Designing a minibinder against a glutaredoxin-like domain

A tryptophan in a loop is the most distinctive residue of this site on a glutaredoxin-like domain from Microbacterium. Its broad ring shares the surface with a second tryptophan, a small nonpolar patch and several charged side chains. The structures and outcomes here are all computed predictions, so experiments might show something different.

Target sequence: MITLTLIGKPDCHLCDVASDVVDAVVAELPDALAEDMEITELSILDNPALYEKYWEKIPVLLIDGELHGHWRISPDRLRDALAEKAAGSSTTAGAGTAAAALAQESAEAQDSPAQD

Starting minibinder, 93 residues: GPSPEQQAIKKALEEEIEDTLEDVADARRAIVHMTKDPTYLAKVRSILAQQEAILEKLLVPDPTEAYLRNALNEARALRVKVEKLYAAVKAAQ

Co-folded model of the target and the binder:
């Protein structure tokens, strides 16, 4: 299961546009992949920790808890990221899942928010 | 429609606008961790509103190159403003 988390606030046009992009991309996915998606929308106004972390960058989209993008969400980049997640999940199941997961977490946890 | 070269120029302008606004956001984050002074924090909120207005311009469909160059000029001016604010806050410490 792939979790998409969109962090924003009410009365935010950028957030509404990002939400529309996420919905459109997920609606275009093959049924098997779309059924494996969970979309969660959170508001920085409901959670002080989210406010502290994201107030200057909303809307923010996380994929499985990792920063994917902020402000403007590219449909093409999102499609590519979801295809990579789906392919990595299948390939990893046959080829050493733990090592791939650890490498991904190390890259996210380490150097910079500028990871691709 | 626009040529591949013109599309590439517009995409590069949009990327540069967002890169410039990243600098603005980073400076604002630093300022709010440096001070509790409500006068400085009010200026931070004003700069955030100006950044949001610039980002809204990037939602306009099929913008002209001139439109994007004007938005880039606005983003660069905002970066200068926040850098001056950052320096003022740092000097007040």
């Amino acid at each position: 299961m792939i979790t998409l988390t969109l962090i924003g606030k009410p009365d935010c046009h950028l957030c509404d546009v990002a939400s529309d992009v996420v919905d459109a991309v997920v609606a275009e996915l093959p049924d098997a992949l779309a059924e494996d998606m969970e979309i969660t929308e959170l508001s920085i106004l409901d959670n002080p920790a989210l406010y502290e972390k994201y107030w200057e960058k909303i809307p923010v989209l996380l994929i499985d808890g990792e920063l994917h993008g902020h402000w403007r969400i590219s449909p093409d980049r999102l499609r590519d990221a979801l295809a990579e997640k789906a392919a990595g999940s299948s390939t990893t199941a046959g080829a050493g899942t733990a090592a791939a997961a650890l490498a991904q977490e190390s890259a996210e946890a380490q150097d910079s928010p500028a990871q691709d | 429609g626009p040529s591949p070269e013109q599309q590439a120029i517009k995409k590069a302008l949009e990327e540069e606008i967002e890169d410039t606004l990243e600098d603005v956001a980073d400076a604002r984050r630093a300022i709010v961790h440096m001070t509790k002074d409500p006068t400085y924090l009010a200026k931070v909120r004003s700069i955030l509103a100006q950044q949001e207005a610039i980002l809204e311009k990037l939602l306009v469909p099929d913008p002209t190159e001139a439109y994007l160059r004007n938005a880039l000029n606005e983003a660069r001016a905002l970066r200068v403003k926040v850098e001056k604010l950052y320096a003022a806050v740092k000097a007040a410490q």

The two tryptophans are the target's W55 and W71. In the starting model, helices 1 and 2 of the binder both lie against them, while glutamates on helix 1 form salt bridges with the target's K57 and R72. This design is the first lead.

1. The binder's E52, on helix 2, only grazes the target's K9. What is the expected effect of E to Y at position 52? It is expected to enhance binding greatly, and this variant becomes the current lead. The tyrosine settles against the target's L14, I58 and W71 and hydrogen-bonds to the target backbone at E56 and I58. Elsewhere, binder E14 and E56 gain contact with target R72 and L14, respectively. The likely reason is that a large, uncharged side chain covers a nonpolar patch that suits a carboxylate poorly.

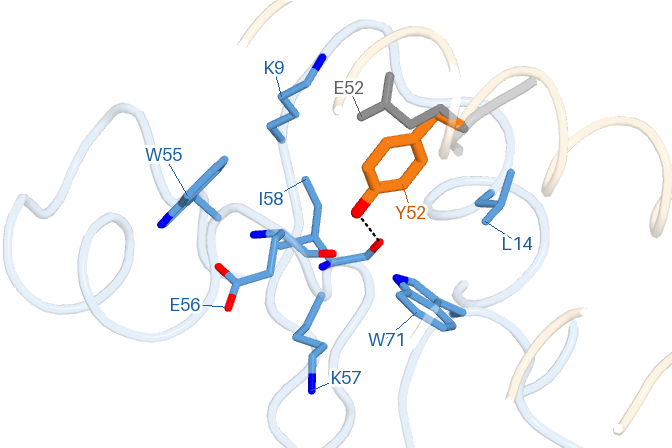
E to Y at position 52, with the old side chain gray, the new one orange and target residues, including L14, I58 and W71, blue. Only one of the repeated predictions is pictured each time, with dashes for its possible hydrogen bonds; the description keeps to bonds found in a majority of the models.

2. The binder's L48, on helix 2, rests against the target's W55 and E56. How does L to I at position 48 rate? It is predicted to be very harmful, and the lead stands. Isoleucine still reaches W55 but not E56. On helix 1, binder R28 gains a salt bridge with target E56, but binder E22 loses its bridge to target K57, and binder A25 and E14 lose some packing. Branching closer to the backbone may disturb how both helices sit.

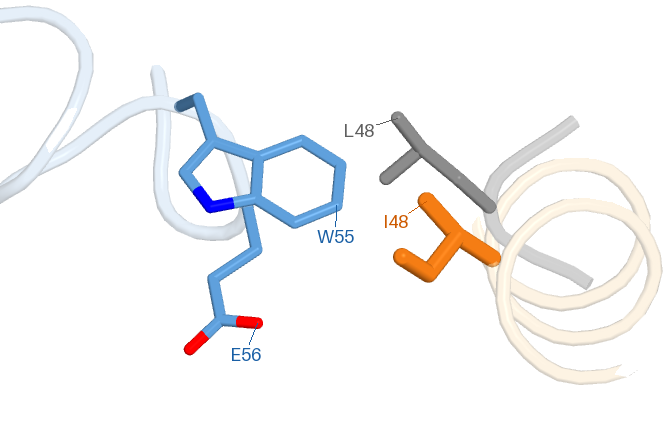
L to I at position 48, beside target W55 and E56.

3. In the current lead, R28 on helix 1 just brushes the target's W55 and E56. Does R to M at position 28 make the binder stickier? Yes, it is predicted to be much stickier, and this variant, which keeps Y52, becomes the current lead. Methionine lies against target W55, as does the binder's neighboring R29 now, while binder E14 and L59 lose packing with target R72 and H13, respectively. A flexible, unbranched, uncharged chain probably fits beside the tryptophan better than arginine does.

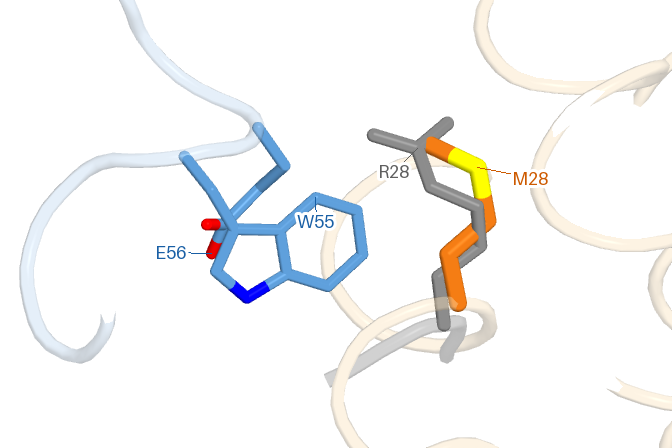
R to M at position 28, beside target W55 and E56.

4. The binder's V32, on helix 1, also leans on the target's W55. What should V to A at position 32 do to binding? It is expected to have little effect, so the lead keeps valine. Alanine hardly reaches the ring, and binder R29 gains contact with target E56. The valine's contact appears dispensable.

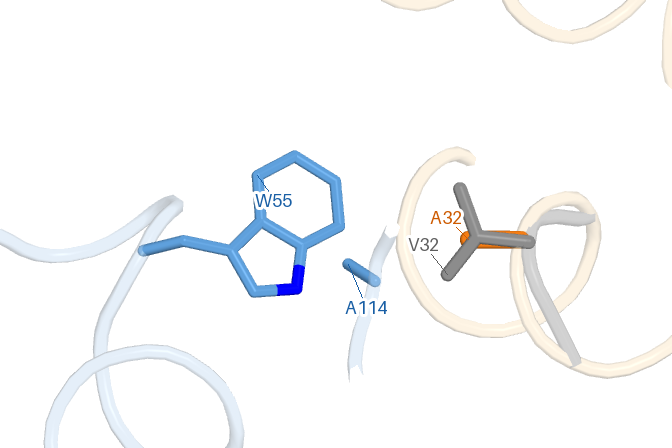
V to A at position 32, with target W55 and A114 and the old binder overlaid on the new pose.

5. The binder's L58, on helix 2, lies along the target's R72 and makes a backbone hydrogen bond to it. How does L to M at position 58 rate? It is most likely neutral, by prediction, and is not kept. Methionine preserves both interactions, although binder E56 loses its hydrogen bond to target H13. A backbone bond needs no particular side chain, and either residue presumably covers the arginine adequately.

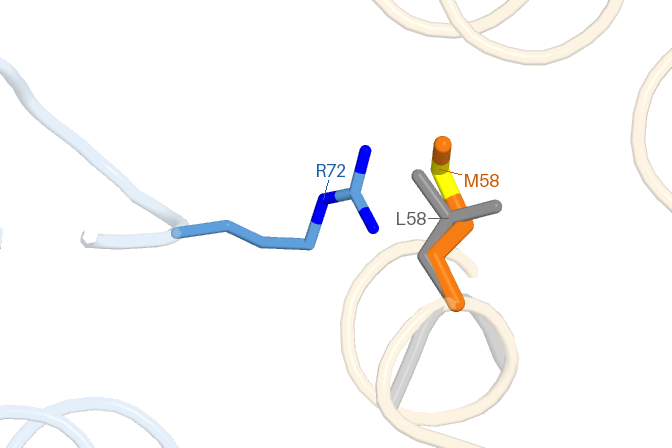
L to M at position 58, beside target R72.

6. The binder's E18, on helix 1, forms a salt bridge with the target's R72. Does E to D at position 18 make the binder stickier? No, it is modelled as about equally sticky, and the lead is unchanged. The shorter aspartate still pairs with R72, which may explain the tie. Binder E14 loses its own bridge to that arginine, and binder E56 its hydrogen bond to target H13, at no evident cost.

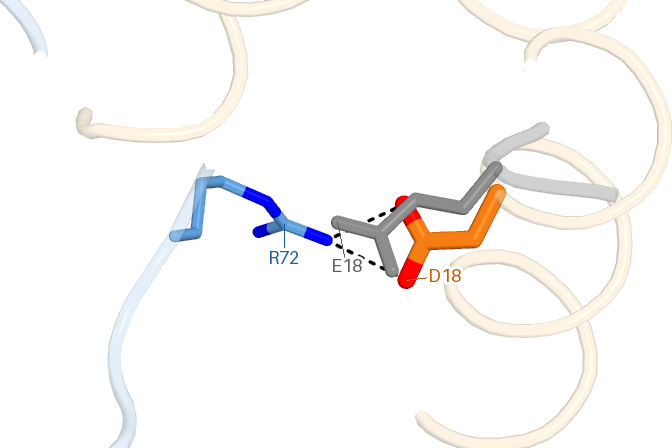
E to D at position 18, beside target R72.

7. The binder's T20, on helix 1, has no lasting contact with the target. What is the expected effect of T to V at position 20? Essentially none is expected, and threonine stays. Valine does not engage the target either, so trading a hydroxyl for a methyl here probably matters little. The hydrogen bond from binder E56 to target H13 again disappears.

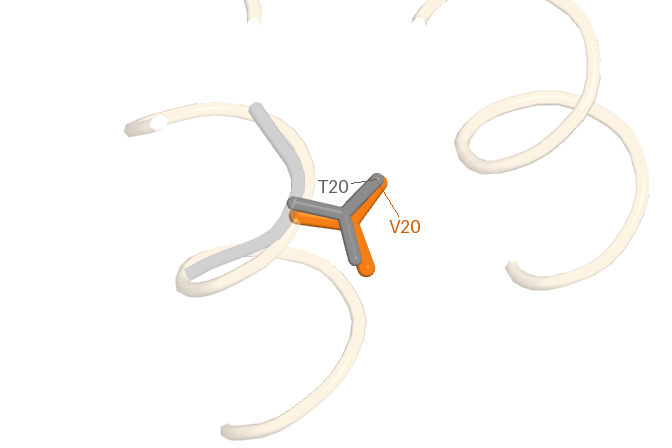
T to V at position 20, with no target residue near enough to draw.

8. The binder's R29, on helix 1, hydrogen-bonds to the target backbone at E52 and K53, forms salt bridges with target E52 and E56, and touches target W55. How does R to K at position 29 rate? The prediction is neutral, and the lead retains arginine. Lysine keeps the backbone bonds, the W55 contact and the bridge to E56, and also lies against that glutamate. The bridge to E52 goes, as does binder L48's contact with target E56. Either long, positive side chain seems to serve.

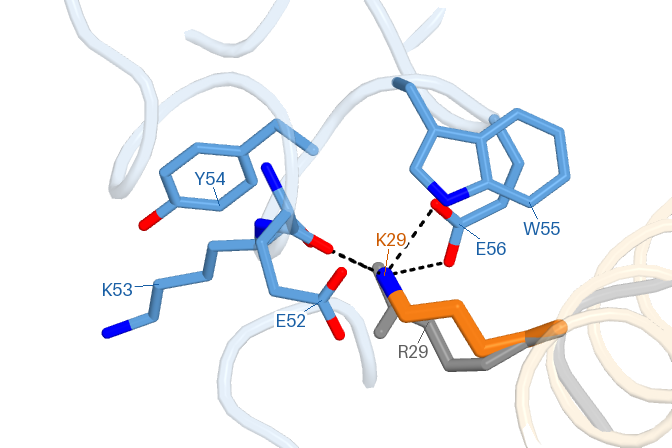
R to K at position 29, with target E52 through E56 and the old binder overlaid on the new pose.

9. The current lead still has E18 paired with the target's R72. Does E to M at position 18 make the binder stickier? No, its predicted stickiness is about the same, and the substitution is dropped. Methionine gives up the salt bridge and meets target W71, while binder M28 loses contact with target W55. The new nonpolar contact may offset these losses.

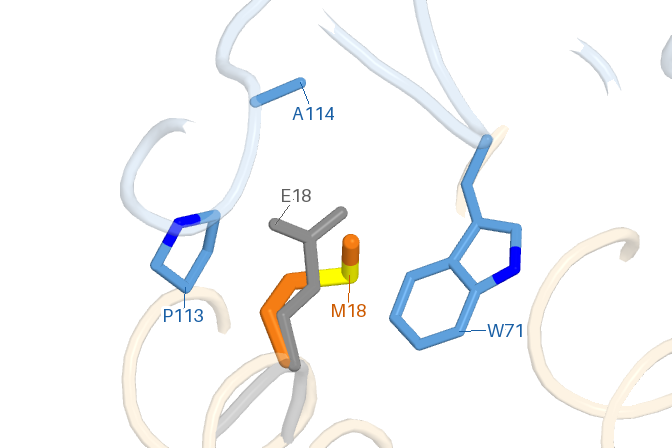
E to M at position 18, with target W71, P113 and A114 and the old binder overlaid on the new pose.

10. The binder's E56, on helix 2, hydrogen-bonds to the target's H13 and sits against target H13 and L14. What should E to A at position 56 do to binding? It is expected to make little difference, and the lead stands. Alanine only skims those residues. The glutamate's interactions seem to add little, in keeping with the earlier neutral variants that lose its hydrogen bond.

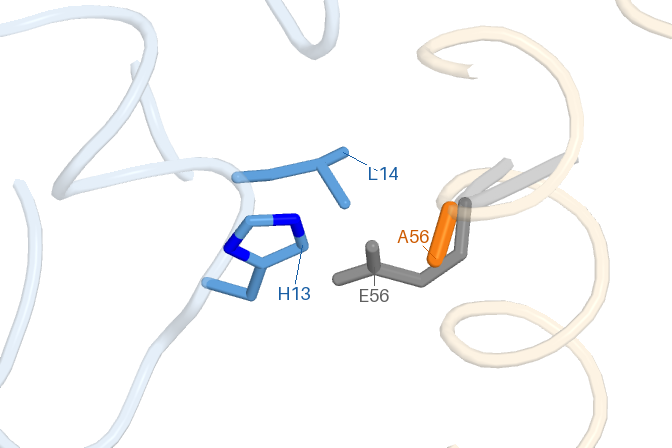
E to A at position 56, beside target H13 and L14.

11. The binder's V32 touches the target's W55 in the current lead. How does V to Y at position 32 rate? It is computed to be about neutral and is not carried forward. Tyrosine keeps the W55 contact and adds a hydrogen bond to target E52. Such a bond may gain little if it merely replaces bonds to water.

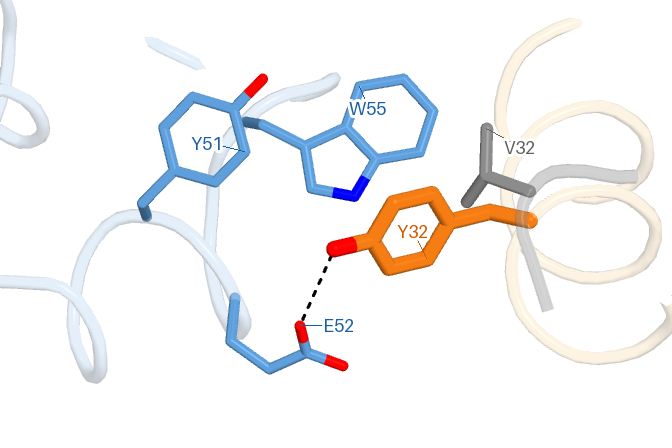
V to Y at position 32, beside target Y51, E52 and W55.

12. In the current lead, the binder's Y52 nestles against the target's L14, I58 and W71, with hydrogen bonds to W71 and the I58 backbone. Does Y to F at position 52 make the binder stickier? No, it is predicted to be about equally sticky, and tyrosine stays. Phenylalanine keeps the L14 and I58 contacts but loses W71 and the hydrogen bonds. Binder L59 gains contact with target H13, while binder E56 loses its bond to it. This suggests that nonpolar bulk matters more here than the hydroxyl.

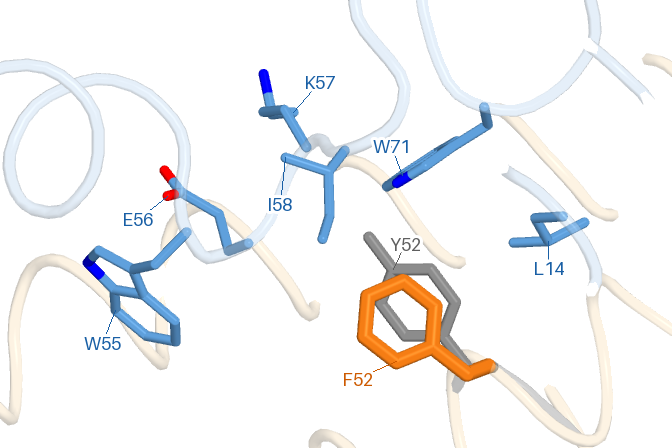
Y to F at position 52, among target residues including L14, I58 and W71.

13. The binder's V32 has the target's W55 as its only steady partner. What is the expected effect of V to W at position 32? No appreciable change is expected, so the lead remains. The new ring reaches target Y51 as well as W55 and hydrogen-bonds to target E52, while binder R29 shifts its packing from target W55 to E56. With alanine, valine, tyrosine and tryptophan faring alike, this is probably a permissive edge of the interface.

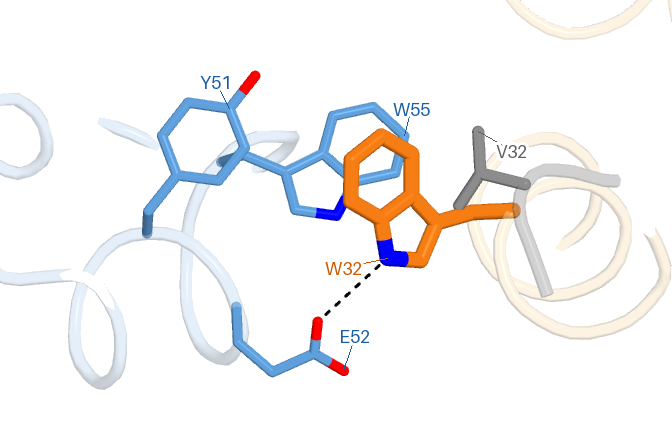
V to W at position 32, beside target Y51, E52 and W55.

14. The binder's Y52 presents an aromatic ring to the target's L14, I58 and W71. How does Y to M at position 52 rate? It is predicted to be roughly neutral, and the lead keeps tyrosine. Methionine retains only the L14 contact. Binder L48 also loses touch with target E56, and binder E56 loses its bond to target H13. Tyrosine, phenylalanine and methionine all cover L14 without a charge, which may be their shared advantage over glutamate.

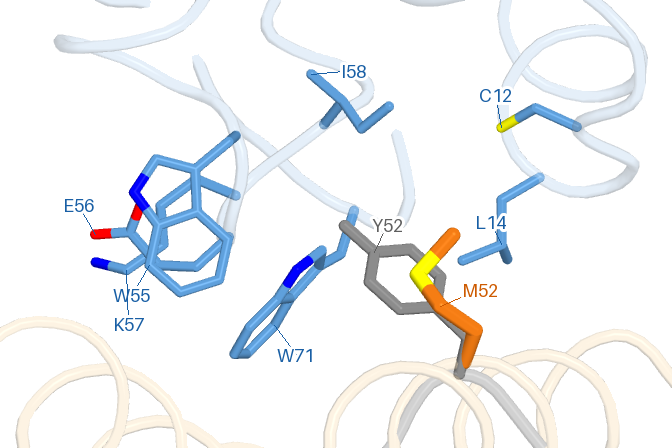
Y to M at position 52, among target residues including C12, L14, I58 and W71.

15. The binder's A25, on helix 1, is tucked against the target's E56 and W71. Does A to H at position 25 make the binder stickier? No, it is predicted to be far less sticky, and the lead is unchanged. The binder adopts a different pose, with the histidine against target D16 and D20 and hydrogen-bonded to D20. The original arrangement probably has room for a methyl group here but not a ring.

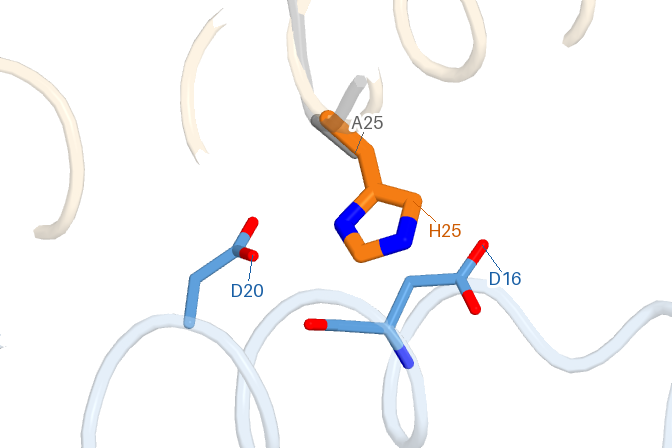
A to H at position 25, with target D16 and D20 and the old binder overlaid on the new pose.

16. The binder's M28 lies against the target's W55. What should M to I at position 28 do to binding? It is expected to diminish binding greatly, and methionine stays. The pose changes, and isoleucine finds no consistent partner on the target. Being nonpolar is apparently not enough: a shorter chain that branches near the backbone may not fit where methionine does. Lost contact with W55 cannot explain the result alone, since variant 9 loses it without penalty.

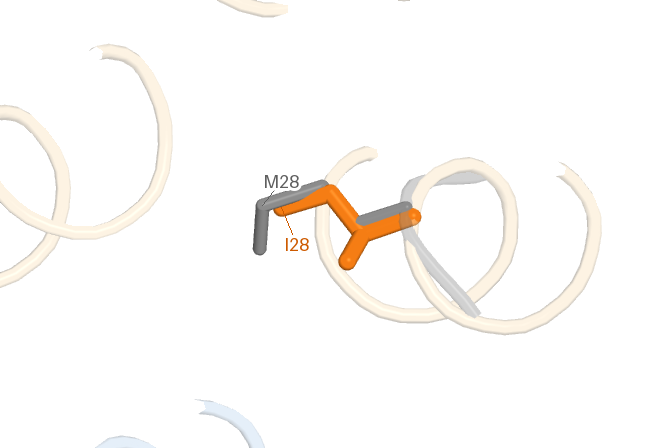
M to I at position 28, with the old binder overlaid on the new pose and no target residue near enough to draw.

The best design overall is variant 3, which carries E to Y at position 52 and R to M at position 28. It is predicted to bind far better than the starting design, and its interface is modelled with confidence.

Final sequence: GPSPEQQAIKKALEEEIEDTLEDVADAMRAIVHMTKDPTYLAKVRSILAQQYAILEKLLVPDPTEAYLRNALNEARALRVKVEKLYAAVKAAQ

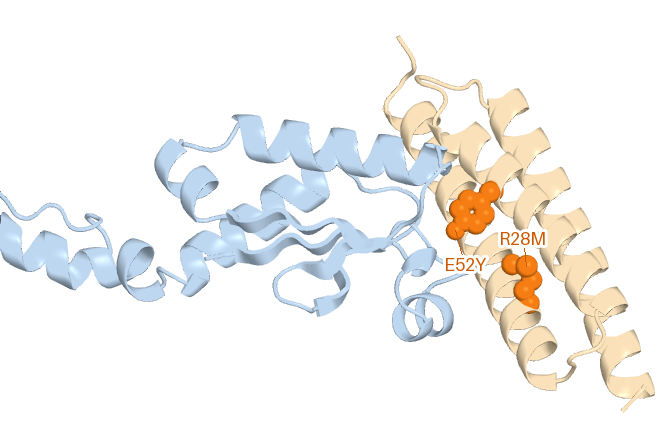
The whole final complex, with the target pale blue, the binder pale orange and the substituted side chains, M28 and Y52, as orange spheres.

The predictions favor a binder that covers the target's W55, W71 and L14 with well-fitting nonpolar side chains, and binder positions 25, 28, 48 and 52 matter most among those tested. Position 52 wants a large, uncharged residue against target L14, with tyrosine, phenylalanine and methionine serving about equally. Beside target W55, shape appears to count, with methionine favored at 28 and leucine at 48. At 25, next to target W71, the small alanine is favored.

Around this core, the predictions accept arginine or lysine at binder position 29, facing the target's E52 and E56, and tolerate every substitution tried at 18, 20, 32, 56 and 58. Binder L21, E22, L55 and L59 are among the other residues in the modelled interface, but their importance is untested. The choices to avoid are glutamate at 52, arginine at 28, isoleucine at 28 or 48, and histidine, or probably anything as bulky, at 25.